The starting design is an antibody Fv modelled against a largely helical surface of a PIN domain-containing protein from Pseudomonadota.

Target: MLAVDTNVVVRIVANDDPEQSPRAVALFERERIFLTKTVLLETEWVLRFSYKLSRETVVCALRKVIGLQQVEVETIGVVAKALDWHEQGMDFADALHLAGSTKAIEFATFDEKLIKLAQRLQAKGIVAV

Starting design: VH: QVQLQESGPGLVKPSQTLSLTCSFSGFSPSNKNDDFGWIRQPSGKGLEWLAHILSVGLKYYNPSLKSRLTISKDTSKNQVSLKITSVTAADTAVYFCAHSDFLRFDFDYWGQGTLVTVSS VL: DIQMTQSTSSLSASVGDRVTITCRASQSISYGVNWYQQKPGKAVKLLIYYTSRLQSGVPSRFSGSGSGTDYTLTISSLQQEDFATYFCQQSYSWPYTFGQGTKLEIK

Modelled complex:
Amino acid sequence: MLAVDTNVVVRIVANDDPEQSPRAVALFERERIFLTKTVLLETEWVLRFSYKLSRETVVCALRKVIGLQQVEVETIGVVAKALDWHEQGMDFADALHLAGSTKAIEFATFDEKLIKLAQRLQAKGIVAV
Amino acid sequence: QVQLQESGPGLVKPSQTLSLTCSFSGFSPSNKNDDFGWIRQPSGKGLEWLAHILSVGLKYYNPSLKSRLTISKDTSKNQVSLKITSVTAADTAVYFCAHSDFLRFDFDYWGQGTLVTVSS
Amino acid sequence: DIQMTQSTSSLSASVGDRVTITCRASQSISYGVNWYQQKPGKAVKLLIYYTSRLQSGVPSRFSGSGSGTDYTLTISSLQQEDFATYFCQQSYSWPYTFGQGTKLEIK
Repeated sequence: MLAVDTNVVVRIVANDDPEQSPRAVALFERERIFLTKTVLLETEWVLRFSYKLSRETVVCALRKVIGLQQVEVETIGVVAKALDWHEQGMDFADALHLAGSTKAIEFATFDEKLIKLAQRLQAKGIVAV
Repeated sequence: QVQLQESGPGLVKPSQTLSLTCSFSGFSPSNKNDDFGWIRQPSGKGLEWLAHILSVGLKYYNPSLKSRLTISKDTSKNQVSLKITSVTAADTAVYFCAHSDFLRFDFDYWGQGTLVTVSS
Repeated sequence: DIQMTQSTSSLSASVGDRVTITCRASQSISYGVNWYQQKPGKAVKLLIYYTSRLQSGVPSRFSGSGSGTDYTLTISSLQQEDFATYFCQQSYSWPYTFGQGTKLEIK
């Protein structure tokens, strides 16, 4: 099993480098690939801000990547939930923080918009600071 | 202007290998996201996804059929091929090829399909 | 694997009717439901992608909705050319799976 960094994932998704993208594909074909939550978080950021992709397009791309048969994701349940919330308007970093807070009774934030959205989506207990 | 056309043998005997070819045209050479898939439909039944080849060259197979399937792409001929080994009567179906965009999770263009009958 | 179930295999309706076709996923798939139209002797046609987005060239009488496990295709005023078989499909995870189809027939 091989962990890969964000650039390897971006080469697969964007297919924009005539040398590195074929090498990334060859790696995915011969190895079982592990993706951490932080690599997925960084990949979302790169696709949104460097590639100017819409939130909807990035969610679809990330779901396609984490659904690849040779891909194992660090905490797939957390990532899948975070992607669901992100699709519905939550910032992906916030979604990962909230979904990943599995040992906590409540999640505290200054962000009133996040509180309202999390309550509407029936996410775990969330409180204003 | 996008076109896909399947071709296949029509009739195949049990235990033989079924070979299918999809010819495609009307895609921009600069389009990096042209994925292709094979879907089949037994008579009077639903659609079953078989295999997918991504624009980047990664290949994916339906797990229930994985050991029997081989998908390949020849970009110089604008062709995608599917082979199914050790066929039985259960492999009798209309076979479709379809285009998919990696960043869109749909099959936006389909061929008209080709009937393959497995019979002795 | 995610199973897609269209509980109604056949539906009868008249021209001008509002028709709703349903599809249920075996687990939550919040965004990845597509709808297809199949007619004998014709290529399968994509109608709706991403649950609710209308494919280019598809009439506005077609619409899609849903979330979680429950998804619908709606035809607001049925036309003669709309009699066909309709399939839902998930592309949320491998393997991609289709519903069994709902055949829309003339009453």

All structures and binding effects described here, however plausible, are computed rather than measured. Numbering is sequential along each chain, and binder residues are marked heavy or light.

At the center of the interface, target Lys64 meets heavy Asp35 in a salt bridge and lies against heavy Phe102 and Phe105 of CDR-H3. In CDR-H2, heavy Val56, Leu58 and Tyr60 cover a patch that includes target Val25, Phe28 and Leu68. The light chain reaches target Glu56, Arg63, Asp84 and Glu87, while light Trp94 rests on target Gly67 through Gln69. Each mutant is made from and compared with the template, the best design so far.

## Mutant 1: heavy Y60F

Heavy Y60F is expected to hurt, and the template is kept. The tyrosine lies against target Leu68, Gln69 and Gln70. Phenylalanine lacks only the hydroxyl, but the mutant cannot be placed reliably, so the cause remains unclear.

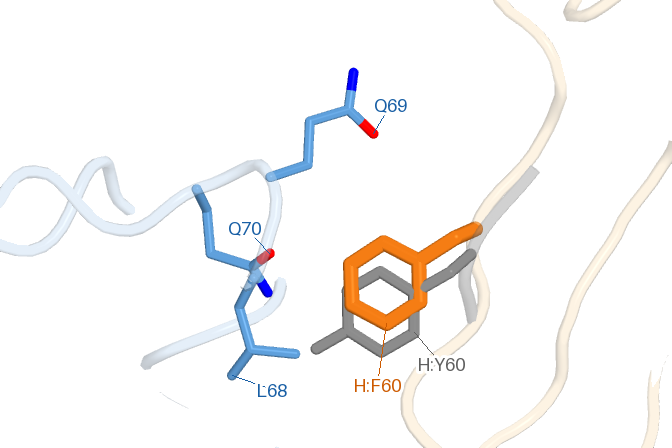
Heavy Y60F is shown with target Leu68, Gln69 and Gln70, with the old side chain gray, the new one orange and target residues blue. Dashes in these pictures mark polar contacts in a single prediction; the description keeps to bonds found in a majority of the models.

## Mutant 2: heavy R104S

Predicted binding is stronger with heavy R104S, which becomes the template. The arginine has no stable partner, whereas the serine's backbone hydrogen-bonds to target Lys64. A smaller side chain may let the loop settle against this lysine. Light Tyr92 also gains a hydrogen bond to target Asp84, while light Trp94 loses one to the backbone of target Gly67.

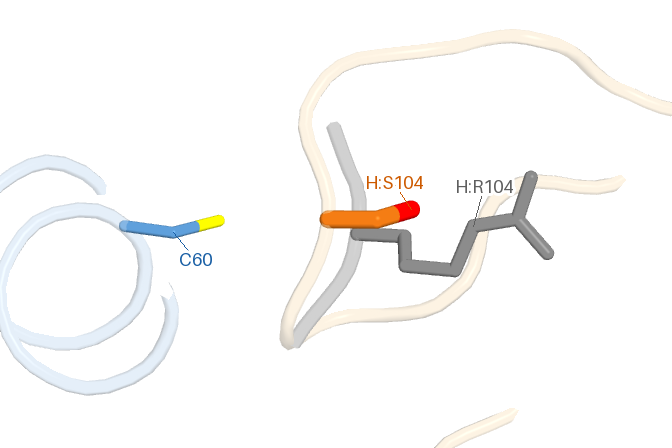
Heavy R104S is shown with target Cys60.

## Mutant 3: heavy L58F

Heavy L58F is computed to be strongly unfavorable and is dropped. The leucine sits among target Ile12, Val25, Phe28 and Leu68. No dependable pose emerges for the mutant, perhaps because a rigid ring is too bulky for this hydrophobic patch.

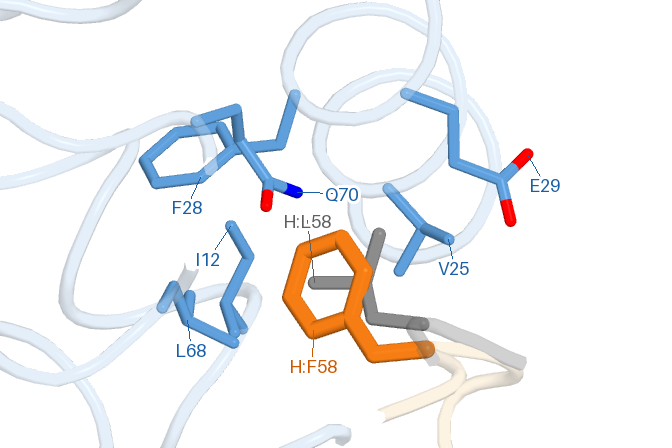
Heavy L58F is shown with target Ile12, Val25, Phe28 and Leu68.

## Mutant 4: heavy V56T

With heavy V56T, predicted binding is much weaker, so valine stays. It contacts target Asn15 and Val25, whereas the mutant's placement is uncertain. Threonine swaps a methyl for a hydroxyl, which may be costly to bury there.

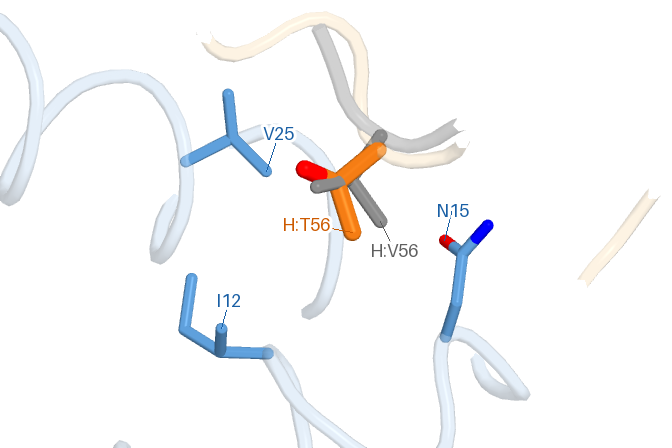
Heavy V56T is shown with target Ile12, Asn15 and Val25.

## Mutant 5: heavy L103M

Heavy L103M is expected to hurt and is not retained. Leucine rests against target Thr57 and Ala61, while methionine only grazes target Val13 and Lys64, suggesting that the flexible chain fills the site less well. The hydrogen bond from light Tyr92 to target Asp84 also disappears.

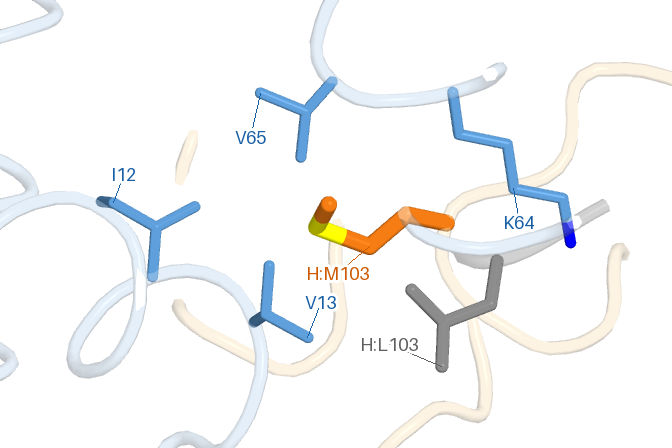
Heavy L103M is shown with target Val13 and Lys64, with the old binder laid onto the new pose.

## Mutant 6: heavy F105R/light S30T

The pair heavy F105R/light S30T is computed to be highly unfavorable, and the template stands. Beforehand, heavy Phe105 covers target Cys60, and light Ser30 touches target Asp84 and hydrogen-bonds to target Glu87. The mutant has no reliable placement. An added positive charge near target Arg63 and Lys64 could be repelled, but neither change is tested alone.

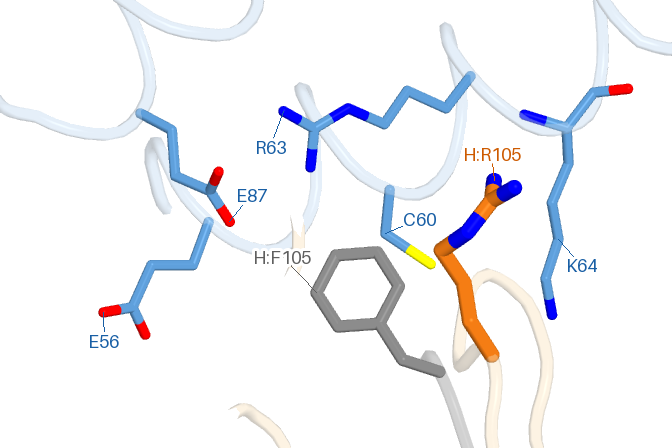
Heavy F105R is shown with target Cys60, Arg63 and Lys64, with the mutant laid onto the template's pose.

## Mutant 7: light Y31N

Light Y31N is expected to help greatly and is carried forward. Tyrosine lies against target Glu87 and Gln88, whereas asparagine only brushes Glu87. Elsewhere, heavy Val56 reaches target Ile12, and light Trp94 replaces heavy Tyr60 in hydrogen-bonding to the backbone of target Lys64. Removing the ring may let the Fv reseat, though the contacts do not explain the size of the gain.

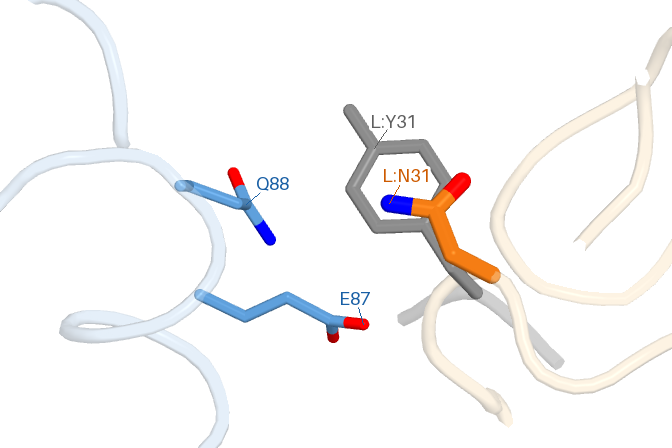
Light Y31N is shown with target Glu87 and Gln88.

## Mutant 8: heavy L103F/F105Y

Heavy L103F/F105Y gives stronger predicted binding, and both changes enter the template. Heavy Leu103 touches only target Thr57, while phenylalanine spans target Val13, Leu53, Thr57 and Ala61. Heavy Tyr105 preserves the ring contact with target Cys60 and adds hydrogen bonds to that residue's backbone and to target Arg63. Broader nonpolar packing, the new polar bonds or both could be responsible.

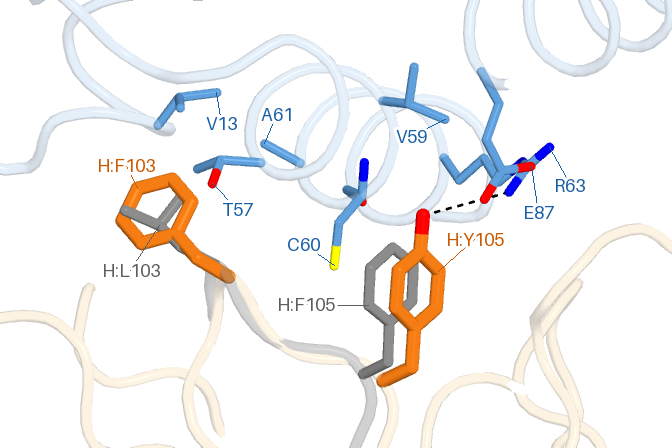
Heavy L103F/F105Y is shown with target Val13, Thr57, Cys60, Ala61 and Arg63.

## Mutant 9: heavy K32H

Heavy K32H leaves predicted binding about the same, and lysine remains. Both residues lie against target Asn15. Histidine hydrogen-bonds to its backbone, which may do little more than replace a bond to water.

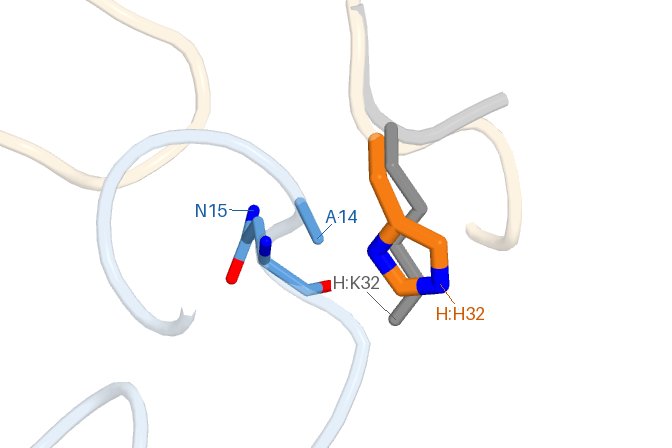
Heavy K32H is shown with target Ala14 and Asn15.

## Mutant 10: heavy S104M/light Y92A

Together, heavy S104M/light Y92A are computed to be unfavorable, and neither is kept. Heavy Met104 retains the backbone hydrogen bond to target Lys64. Light Ala92 gives up the tyrosine's packing against target Arg63 and Asp84 and its hydrogen bond to the latter, although light Ser30 gains a bond to target Arg63. The missing ring is the likelier cause, but the changes are not separated.

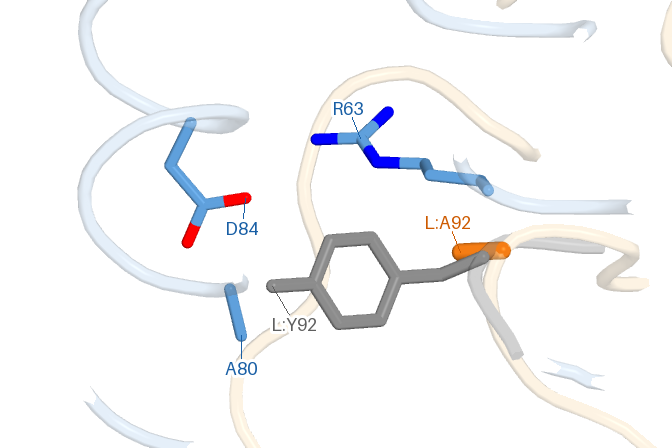
Light Y92A is shown with target Arg63, Ala80 and Asp84.

## Mutant 11: heavy Y60V

Heavy Y60V is computed to be favorable and joins the template. Valine keeps the tyrosine's contact with target Leu68. Hydrogen bonds form from heavy Ser55 to target Asn15 and from light Trp94 to the backbone of target Lys64, while heavy Lys59 loses a salt bridge to target Glu29. Heavy Leu58 trades target Ile12 and Phe28 for Glu29. The compact side chain may allow its neighbors a better overall fit.

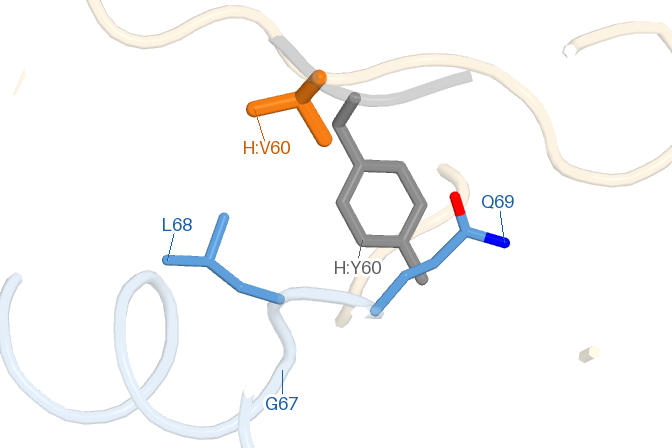
Heavy Y60V is shown with target Gly67, Leu68 and Gln69.

## Mutant 12: heavy S104T

Heavy S104T is expected to make little difference, so serine stays. Either residue bonds to target Lys64 through its own backbone, which probably explains why an extra methyl is tolerated.

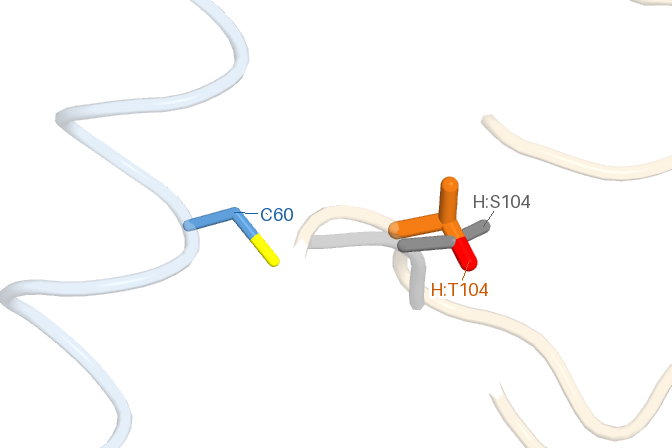
Heavy S104T is shown with target Cys60.

## Mutant 13: light W94D

Predicted binding is far weaker with light W94D, which is discarded. Tryptophan covers target Lys64, Gly67 and Leu68 and hydrogen-bonds to the lysine's backbone. Aspartate makes only glancing contact with target Gly67 through Gln69, and light Tyr92 loses hold of target Asp84. A small carboxylate offers neither the indole's broad face nor its hydrogen-bond donor, which plausibly accounts for the loss.

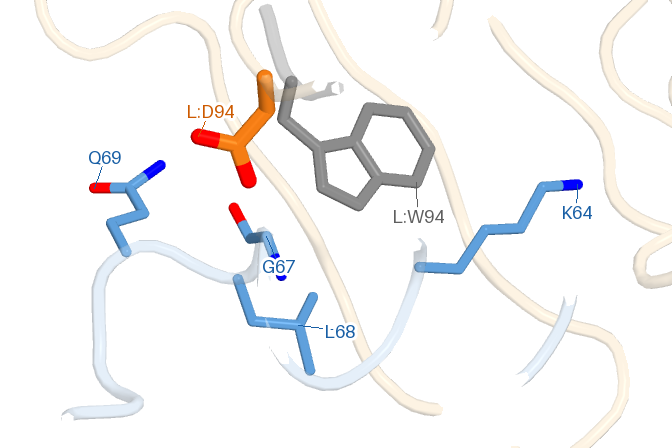
Light W94D is shown with target Lys64, Gly67, Leu68 and Gln69.

## Mutant 14: heavy V56Y/V60L

Heavy V56Y/V60L is expected to hurt severely, and both valines remain. The larger residues keep the same partners: target Ile12, Asn15 and Val25 for heavy Tyr56, and target Leu68 for heavy Leu60. However, heavy Lys32 and Ser55 lose their hydrogen bonds to target Asn15, while contacts appear at target Phe28 and Gln69. Extra bulk at either position may push the heavy chain away from that asparagine.

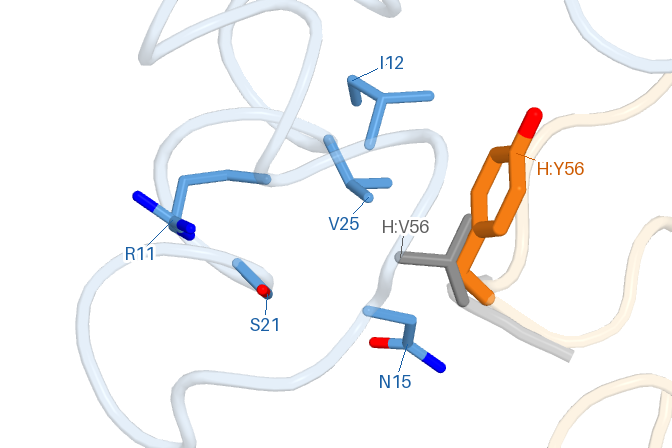
Heavy V56Y is shown with target Ile12, Asn15 and Val25.

## Mutant 15: heavy L58V

Heavy L58V is computed to be roughly neutral, leaving the template unchanged. Valine still touches target Val25 and Leu68 and exchanges target Glu29 for Ile12, while light Trp94 loses contact with target Leu68. A smaller aliphatic residue appears sufficient here.

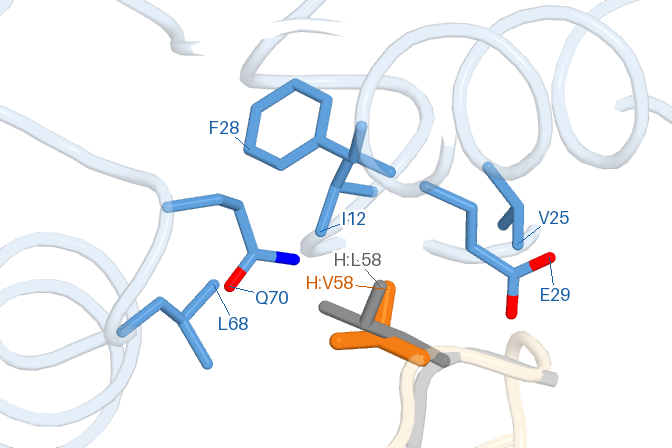
Heavy L58V is shown with target Ile12, Val25, Glu29 and Leu68.

## Final design

The best design is mutant 11, which carries heavy Y60V/L103F/R104S/F105Y and light Y31N. Its predicted binding is much stronger than that of the starting design, and its interface is modelled with confidence.

Final design: VH: QVQLQESGPGLVKPSQTLSLTCSFSGFSPSNKNDDFGWIRQPSGKGLEWLAHILSVGLKVYNPSLKSRLTISKDTSKNQVSLKITSVTAADTAVYFCAHSDFFSYDFDYWGQGTLVTVSS VL: DIQMTQSTSSLSASVGDRVTITCRASQSISNGVNWYQQKPGKAVKLLIYYTSRLQSGVPSRFSGSGSGTDYTLTISSLQQEDFATYFCQQSYSWPYTFGQGTKLEIK

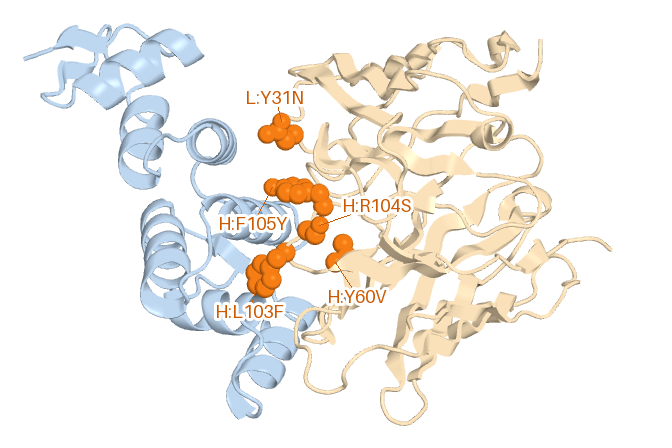
The final complex is shown with the target pale blue, the binder pale orange and the side chains that differ from the start as orange spheres.

The predictions favor a binder centered on target Lys64, held by backbone hydrogen bonds from heavy Asp101, Phe102 and Ser104, with serine or threonine serving about equally at the last position. Aromatic residues surround this center. Heavy Phe103 and Tyr105, favorable as a pair, cover the region around target Val13, Cys60 and Ala61. Light Trp94 lies over target Gly67 and Leu68, and light Tyr92 spans target Arg63 and Asp84.

Against target Val25 and Leu68, the predictions favor modest aliphatic side chains: valine at heavy 56 and 60, and leucine or valine at heavy 58. At light 31, asparagine is much preferred to tyrosine despite making less contact.

The substitutions to avoid are threonine at heavy 56, phenylalanine at heavy 58 or 60, methionine at heavy 103, arginine at heavy 104 and aspartate at light 94. Paired changes argue, less directly, against a positive charge at heavy 105, loss of the ring at light 92, and added bulk at heavy 56 and 60.